# Mutating a minibinder against a WbqC-like protein

The target is a WbqC-like protein from Bacteroidia, possibly a single domain of it.

Target sequence: MKNSKALLATSFFAPIQYYSKLIQYPEITIEQWENYSKQSYRNRCNILGANGVLPLSIPVAKATNKKVLTKDVKISHDTNWQKLHWKGIEAAYKSSPFYEYYIDDLERFFTQKWNYLLEYNNEIQKEIFGILEIEPNIHFTDDFIEFGPNEFDDFREIIHPKASKSETDNAFIANKYTQVFGDKFGFIENLSILDLIFNLGPDSLNYLESSITKR

Starting minibinder, 94 residues: DIYDELERLFRRVVRDARRSRRPLRLLLEFLRLMSRRADDYVRRRFDDDDDDDDDDDDRDRVREELRRTRRAIFRRLRRAFRRNPNLRRFRRRR

Co-folded model of the target and the binder:
Amino acid sequence: MKNSKALLATSFFAPIQYYSKLIQYPEITIEQWENYSKQSYRNRCNILGANGVLPLSIPVAKATNKKVLTKDVKISHDTNWQKLHWKGIEAAYKSSPFYEYYIDDLERFFTQKWNYLLEYNNEIQKEIFGILEIEPNIHFTDDFIEFGPNEFDDFREIIHPKASKSETDNAFIANKYTQVFGDKFGFIENLSILDLIFNLGPDSLNYLESSITKR
Amino acid sequence: DIYDELERLFRRVVRDARRSRRPLRLLLEFLRLMSRRADDYVRRRFDDDDDDDDDDDDRDRVREELRRTRRAIFRRLRRAFRRNPNLRRFRRRR
Repeated sequence: MKNSKALLATSFFAPIQYYSKLIQYPEITIEQWENYSKQSYRNRCNILGANGVLPLSIPVAKATNKKVLTKDVKISHDTNWQKLHWKGIEAAYKSSPFYEYYIDDLERFFTQKWNYLLEYNNEIQKEIFGILEIEPNIHFTDDFIEFGPNEFDDFREIIHPKASKSETDNAFIANKYTQVFGDKFGFIENLSILDLIFNLGPDSLNYLESSITKR
Repeated sequence: DIYDELERLFRRVVRDARRSRRPLRLLLEFLRLMSRRADDYVRRRFDDDDDDDDDDDDRDRVREELRRTRRAIFRRLRRAFRRNPNLRRFRRRR
């Protein structure tokens, strides 16, 4: 059953499936007041490099013994993770058709210091909206006030890097496209939006539209 | 020169896109063409006599200038397509 509203978690360079929801639903709510959940796309994305799928993970500052709300998650700067991510993205996509056209738009996310996970993910998302030339109707939760049950199609746990946690999403079709290392590994589904924009460029929105099942 | 050539290619693709039934395909072909022409220019200019380390620095500088120029042309092209009624399908279908 489909609702007119989708409920999403924050997501780091979100997978293609996530972006399919952003263009499918007339209203999007992004949850910011939930308890933070590790081992998810909230702080991790998957790209395809020369050695296979490469996870890029944002290190988060250790919380005390208390649970922390997603809006309060701080990024750790104990390591130079931004330089490692930048090099990984370059190695994975430098030979892709559109790397050179988009990479400057992303540079500030790897050269400036960012203190909060949520702010970082939101600013990346805005940049990707510009690249895709879309303007989704997005609302962010700003309090513990919950919307009524069953007014949302809730994707916060369905879109997940662990197969045991993800559920079948019959509305999403992972059509094949040429990937930099596809000859070596075959087509790898549902990678970061980075894989789509660097390989398909201006055709990325058409791909996203084709990834949505019509009734 | 290469910059004039890229500008001429840009003007041609904009003109052709107004009459094209598949302006997105034309755009993608143009972007690939720009990349090839820039790479060919750099190769021809710096491959003939490269016994000098200063040539490596100059090659990298020119390559980066061409990349930035092509990036700027790409943004101009997207902006022009956004405002053309025949190209609304290029941007969005809603």

The target site combines nonpolar and aromatic residues, including F98, Y101, Y102 and P202, with the acidic E100, D104, D105, E133, D203 and E209. Below, positions up to 94 are the binder's unless stated otherwise, and higher ones are the target's. Nothing here is measured; every structure and outcome is a prediction. Each trial mutates the incumbent, the best design so far.

## Trial 1: R68K+R82M+R91Q+R94I

On helix 3, R82 forms a salt bridge with E133 and R68 has no stable contact. In the tail loop, R91 grazes E133 and L205, while R94 is free. Does this variant hold the target more tightly?

Prediction: Seemingly not; its grip loosens greatly. No reliable binding pose emerges. Losing the E133 bridge may contribute, but no mutation is isolated.

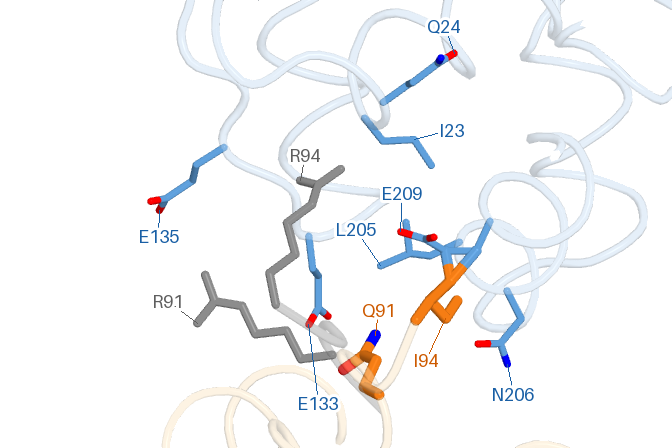
R91Q and R94I with target E133, L205 and E209; old side chains are gray, new ones orange and target residues blue. Each close-up shows one of several predicted models, with close polar atoms joined by dashes; the discussion ignores those that don't recur across predictions.

## Trial 2: R22E+S35K+R71K+F90G

S35 on helix 2 hydrogen-bonds to E100 and Y101, and R71 on helix 3 pairs with D105. In the loops, F90 rests against P202 and R22 has no partner. Is binding better or worse than the incumbent's?

Prediction: Better, so all four mutations carry forward. K71 pairs with D104, K35 brushes E100, and E22 and G90 are free. The pose shifts: L24 trades P202 and D203 for F98, L27 also reaches F98, and L28 meets P97. This reseating may explain the gain.

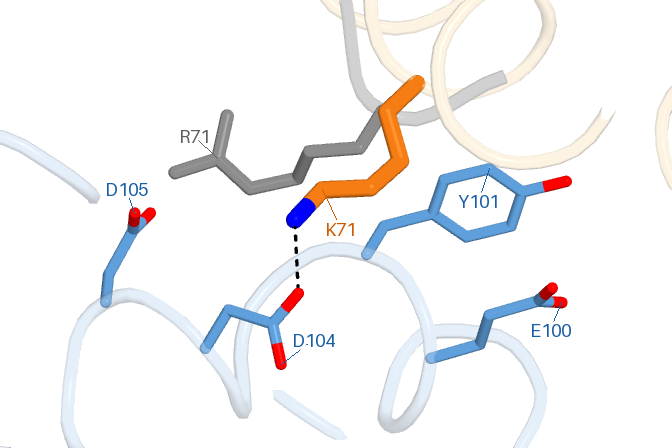
R71K with target E100, Y101, D104 and D105.

## Trial 3: L27Y

L27 on helix 2 lies against F98 and P202. Is tyrosine a good or bad idea for binding?

Prediction: Neither, really. Binding holds about steady, and the incumbent stays. Y27 keeps only P202, suggesting that a larger ring fits but adds little.

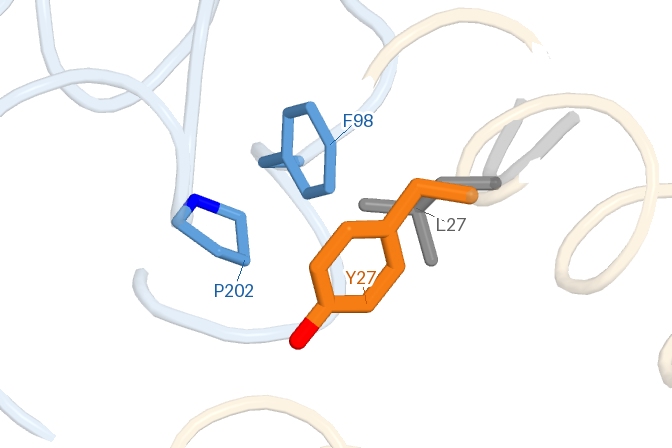
L27Y with target F98 and P202.

## Trial 4: L31I+R67K+K71R+R88K

L31 on helix 2 contacts F98 and Y101, R67 and K71 on helix 3 both pair with D104, and loop residue R88 skims N206. What do these conservative swaps do to affinity?

Prediction: They lower it. I31 and K88 keep similar contacts, and R71 retains D104 while adding a hydrogen bond to the E100 backbone. K67 loses its bridge, so lysine's shorter reach is one possible cause.

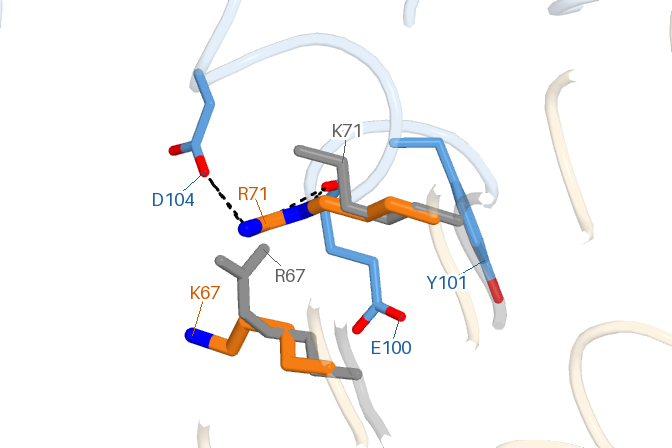
K71R and R67K with target E100, Y101 and D104.

## Trial 5: L24M+D55P+R75Q+R78L

L24 on helix 2 touches F98. On helix 3, D55 is free, R75 pairs with D105, and R78 bridges to E133 while leaning on P202. Does this variant grip more tightly?

Prediction: Seemingly yes, and it becomes the incumbent. M24 settles against P202 and D203, L78 keeps P202, and P55 and Q75 make no lasting contact. Nonpolar packing around the target's proline may outweigh the lost salt bridges, though no single mutation can be credited.

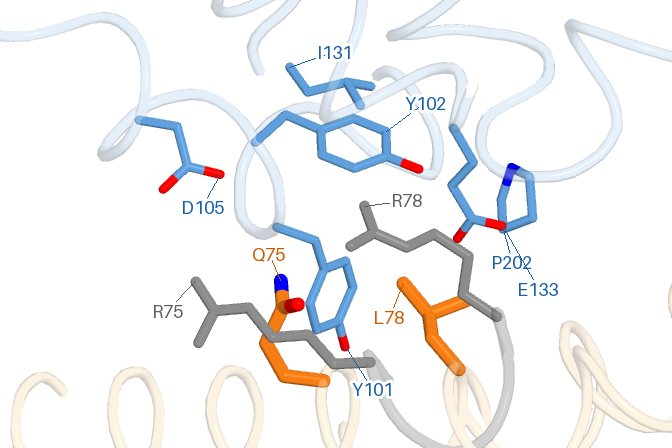
R78L and R75Q with target D105, E133 and P202.

## Trial 6: M24N+L31F+K35T+V62A

On helix 2, M24 meets P202 and D203, L31 meets F98 and Y101, and K35 brushes E100. V62 on helix 3 has no target partner. Do these mutations leave binding better or worse?

Prediction: Far worse, with no dependable pose. Polar asparagine at 24 or bulky phenylalanine at 31 could upset the packing of helix 2.

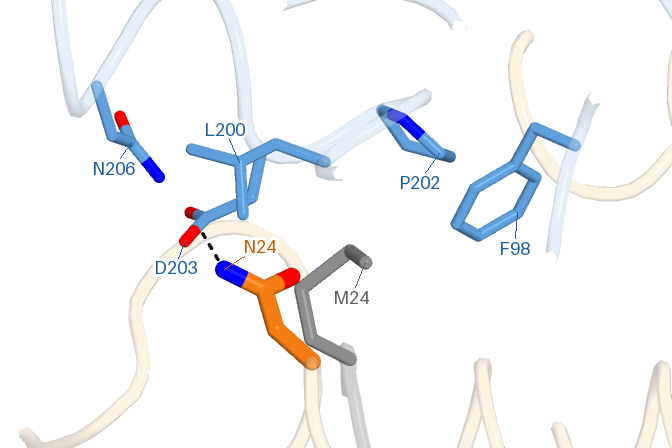
M24N with target F98, P202 and D203.

## Trial 7: K35M+L78Y+R89K+G90A

K35 lightly touches E100 and L78 rests on P202. In the tail, R89 lies against N206 and G90 grazes E209. Is this set a good or bad idea for binding?

Prediction: A bad idea; binding drops sharply. The binder cannot be placed with confidence. Tyrosine may crowd P202, or removing the charge of K35 may weaken attraction to the acidic site.

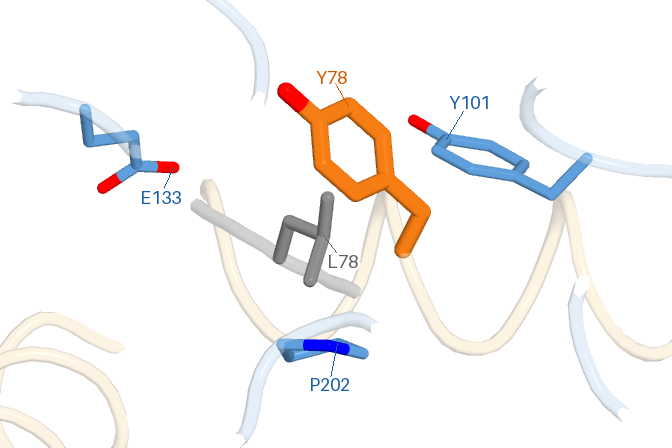
L78Y with target Y101, E133 and P202.

## Trial 8: L87F

Loop residue L87 only just reaches P202 and N206. What does phenylalanine do to affinity?

Prediction: It raises it, and F87 joins the incumbent. F87 sits against P202 and hydrogen-bonds to N206 through its backbone. Elsewhere, K71 gains a bond to the Y101 backbone, while M24 leaves P202. Aromatic rings pack well against proline, which probably underlies the gain.

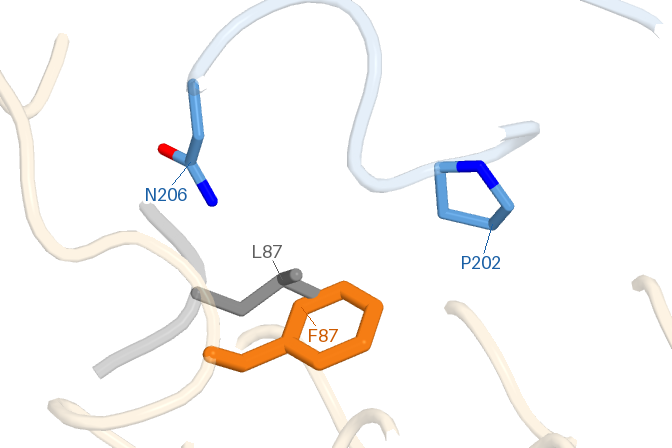
L87F with target P202 and N206.

## Trial 9: F74M

F74 on helix 3 nestles among F98, Y101, Y102 and P202. Does the methionine variant hold on more tightly?

Prediction: Seemingly not; its grip is much looser. M74 keeps F98 and Y101 but loses Y102 and P202, and the bridge from R88 to E133 disappears. A flexible chain apparently cannot fill this pocket as the ring does.

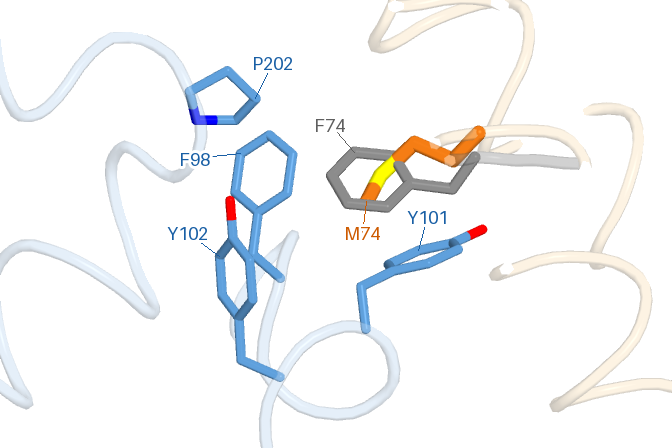
F74M with target F98, Y101, Y102 and P202.

## Trial 10: M24W+L31E+R70N+R89K

M24 touches D203, L31 lies on F98 and Y101, and R89 skims N206. R70 on helix 3 pairs with E100 and hydrogen-bonds to Y101. Does this variant bind better or worse than the incumbent?

Prediction: Much worse, and no credible pose is found. Likely contributors are a negative charge at 31 against aromatic rings and the loss of R70's polar bonds.

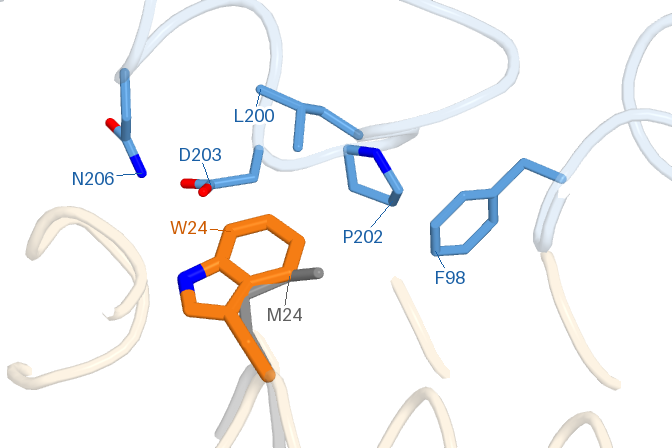
M24W with target F98, P202 and D203.

## Trial 11: F74V

F74 spans F98, Y101, Y102 and P202. Is the small, branched valine a good or bad idea for binding?

Prediction: A bad idea; binding falls steeply. V74 reaches only Y101. The pose shifts, giving helix 2 new contacts with P97 and F98, while L31 and R70 lose their links to Y101. Valine probably leaves the pocket underfilled.

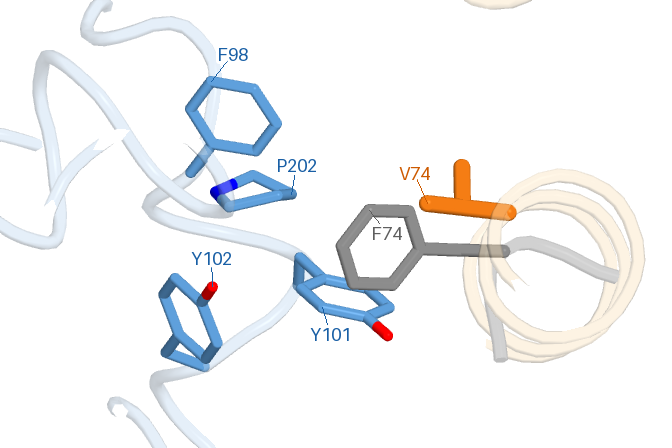
F74V with target F98, Y101, Y102 and P202.

## Trial 12: L28K+R67P+R89H+R91I

L28 on helix 2 rests on F98, and R67 bonds to the E100 backbone and pairs with D104. R89 grazes N206, and the R91 backbone hydrogen-bonds to E209. What happens to affinity?

Prediction: It falls. K28 finds a salt bridge with D203, but P67 has no partner, H89 and I91 merely brush E209 and E133 respectively, and F87 leaves P202. The new bridge seems not to repay these losses, and proline may also distort helix 3.

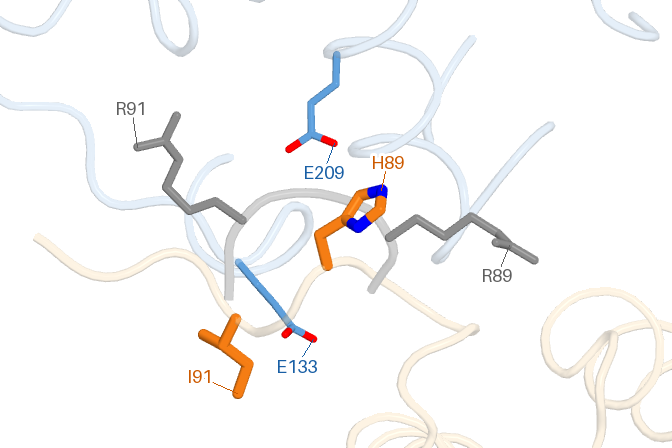
R91I and R89H with target E133 and E209, the old binder overlaid on the new pose.

## Trial 13: L27V

L27 now makes only glancing contact with P202. Does valine here tighten the binder's hold?

Prediction: Seemingly not; the hold weakens greatly. V27 has no stable contact, K35 and R67 stop packing against E100, and R70 loses its bond to Y101. The small local change does not explain so large a drop; valine's poor fit in helices may matter.

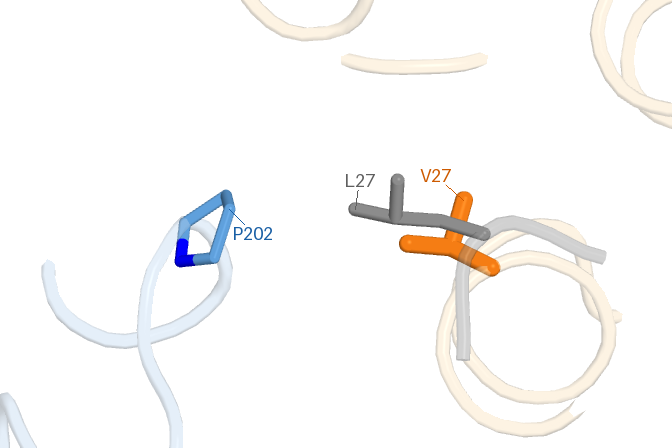
L27V with target P202.

## Trial 14: R70G

R70 forms a salt bridge with E100 and a hydrogen bond with Y101. Does glycine leave binding better or worse?

Prediction: Far worse. G70 scarcely reaches Y101, and R67 and K71 lose their bonds to the target backbone. Arginine probably anchors this polar network, and glycine may loosen the helix too.

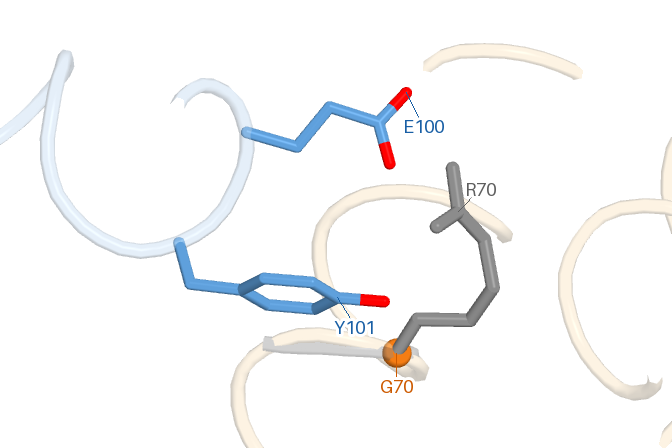
R70G with target E100 and Y101.

## Trial 15: L78V+R88Y+R89W+R91E

L78 contacts P202. In the tail, R88 pairs with E133, R89 skims N206, and the R91 backbone bonds to E209. Are these mutations a good or bad idea for binding?

Prediction: A bad idea; binding drops. V78 keeps P202 and W89 lies against D203 and N206, but Y88 only grazes N206 and E91 is detached. Stripping positive charge from the tail plausibly costs more than the new packing returns.

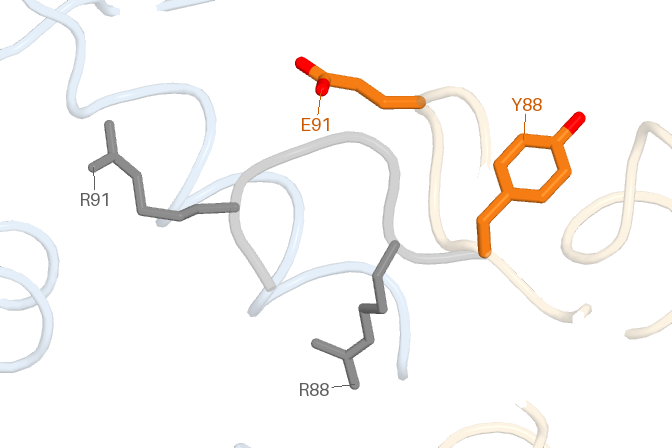
R88Y and R91E, the old binder overlaid on the new pose, with no target residue near enough to draw.

## Trial 16: R70K+K71R+F74I+R91L

R70 engages E100 and Y101, K71 engages Y101 and D105, F74 fills the aromatic pocket, and the R91 backbone bonds to E209. What does this set do to affinity?

Prediction: It lowers it greatly, leaving no trustworthy pose. F74I is the likeliest cause, given the other replacements there, but it is not isolated.

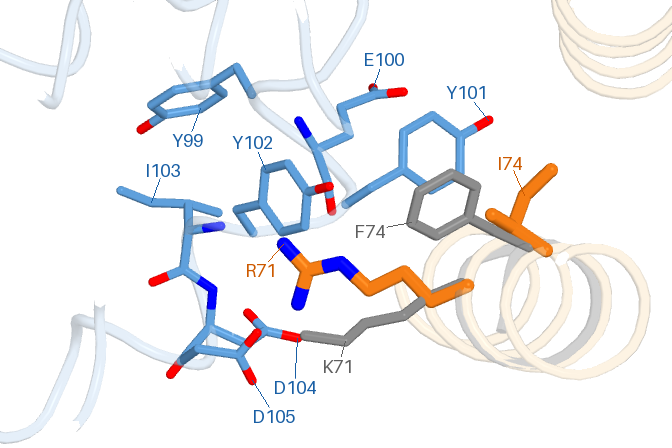
K71R and F74I with target E100, Y101, Y102 and D105, the variant overlaid on the incumbent's pose.

## What does this target want from a binder?

The best design is that of trial 8, predicted to bind far better than the start, with a confidently modelled interface. It carries R22E+L24M+S35K+D55P+R71K+R75Q+R78L+L87F+F90G.

Final sequence: DIYDELERLFRRVVRDARRSREPMRLLLEFLRLMKRRADDYVRRRFDDDDDDDDPDDDRDRVREELRRTRKAIFQRLLRAFRRNPNFRRGRRRR

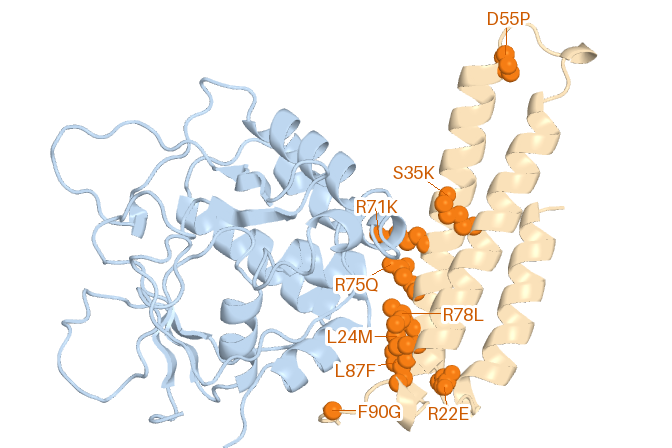
The final complex, with the target pale blue, the binder pale orange and side chains that differ from the start as orange spheres.

The predictions favor a nonpolar center: phenylalanine at 74 among F98, Y101, Y102 and P202, and another at 87 against P202. L28, L31 and L78 complete this packing, although their roles are tested only in combinations. Position 27 accepts leucine or tyrosine.

Around that center, they favor long, positive side chains facing the target's acids. The clearest case is R70 with E100, accompanied by K35 with E100, R67 with D104, K71 with D105, and R82 and R88 with E133. Not every bridge is needed, since those at 75 and 78 disappear in an improved variant.

The predictions argue against replacing the ring at 74 with an aliphatic chain, and against valine at 27 or glycine at 70. More tentatively, they disfavor charges at 28 and 31, shortening R67, and removing the tail's positive charge.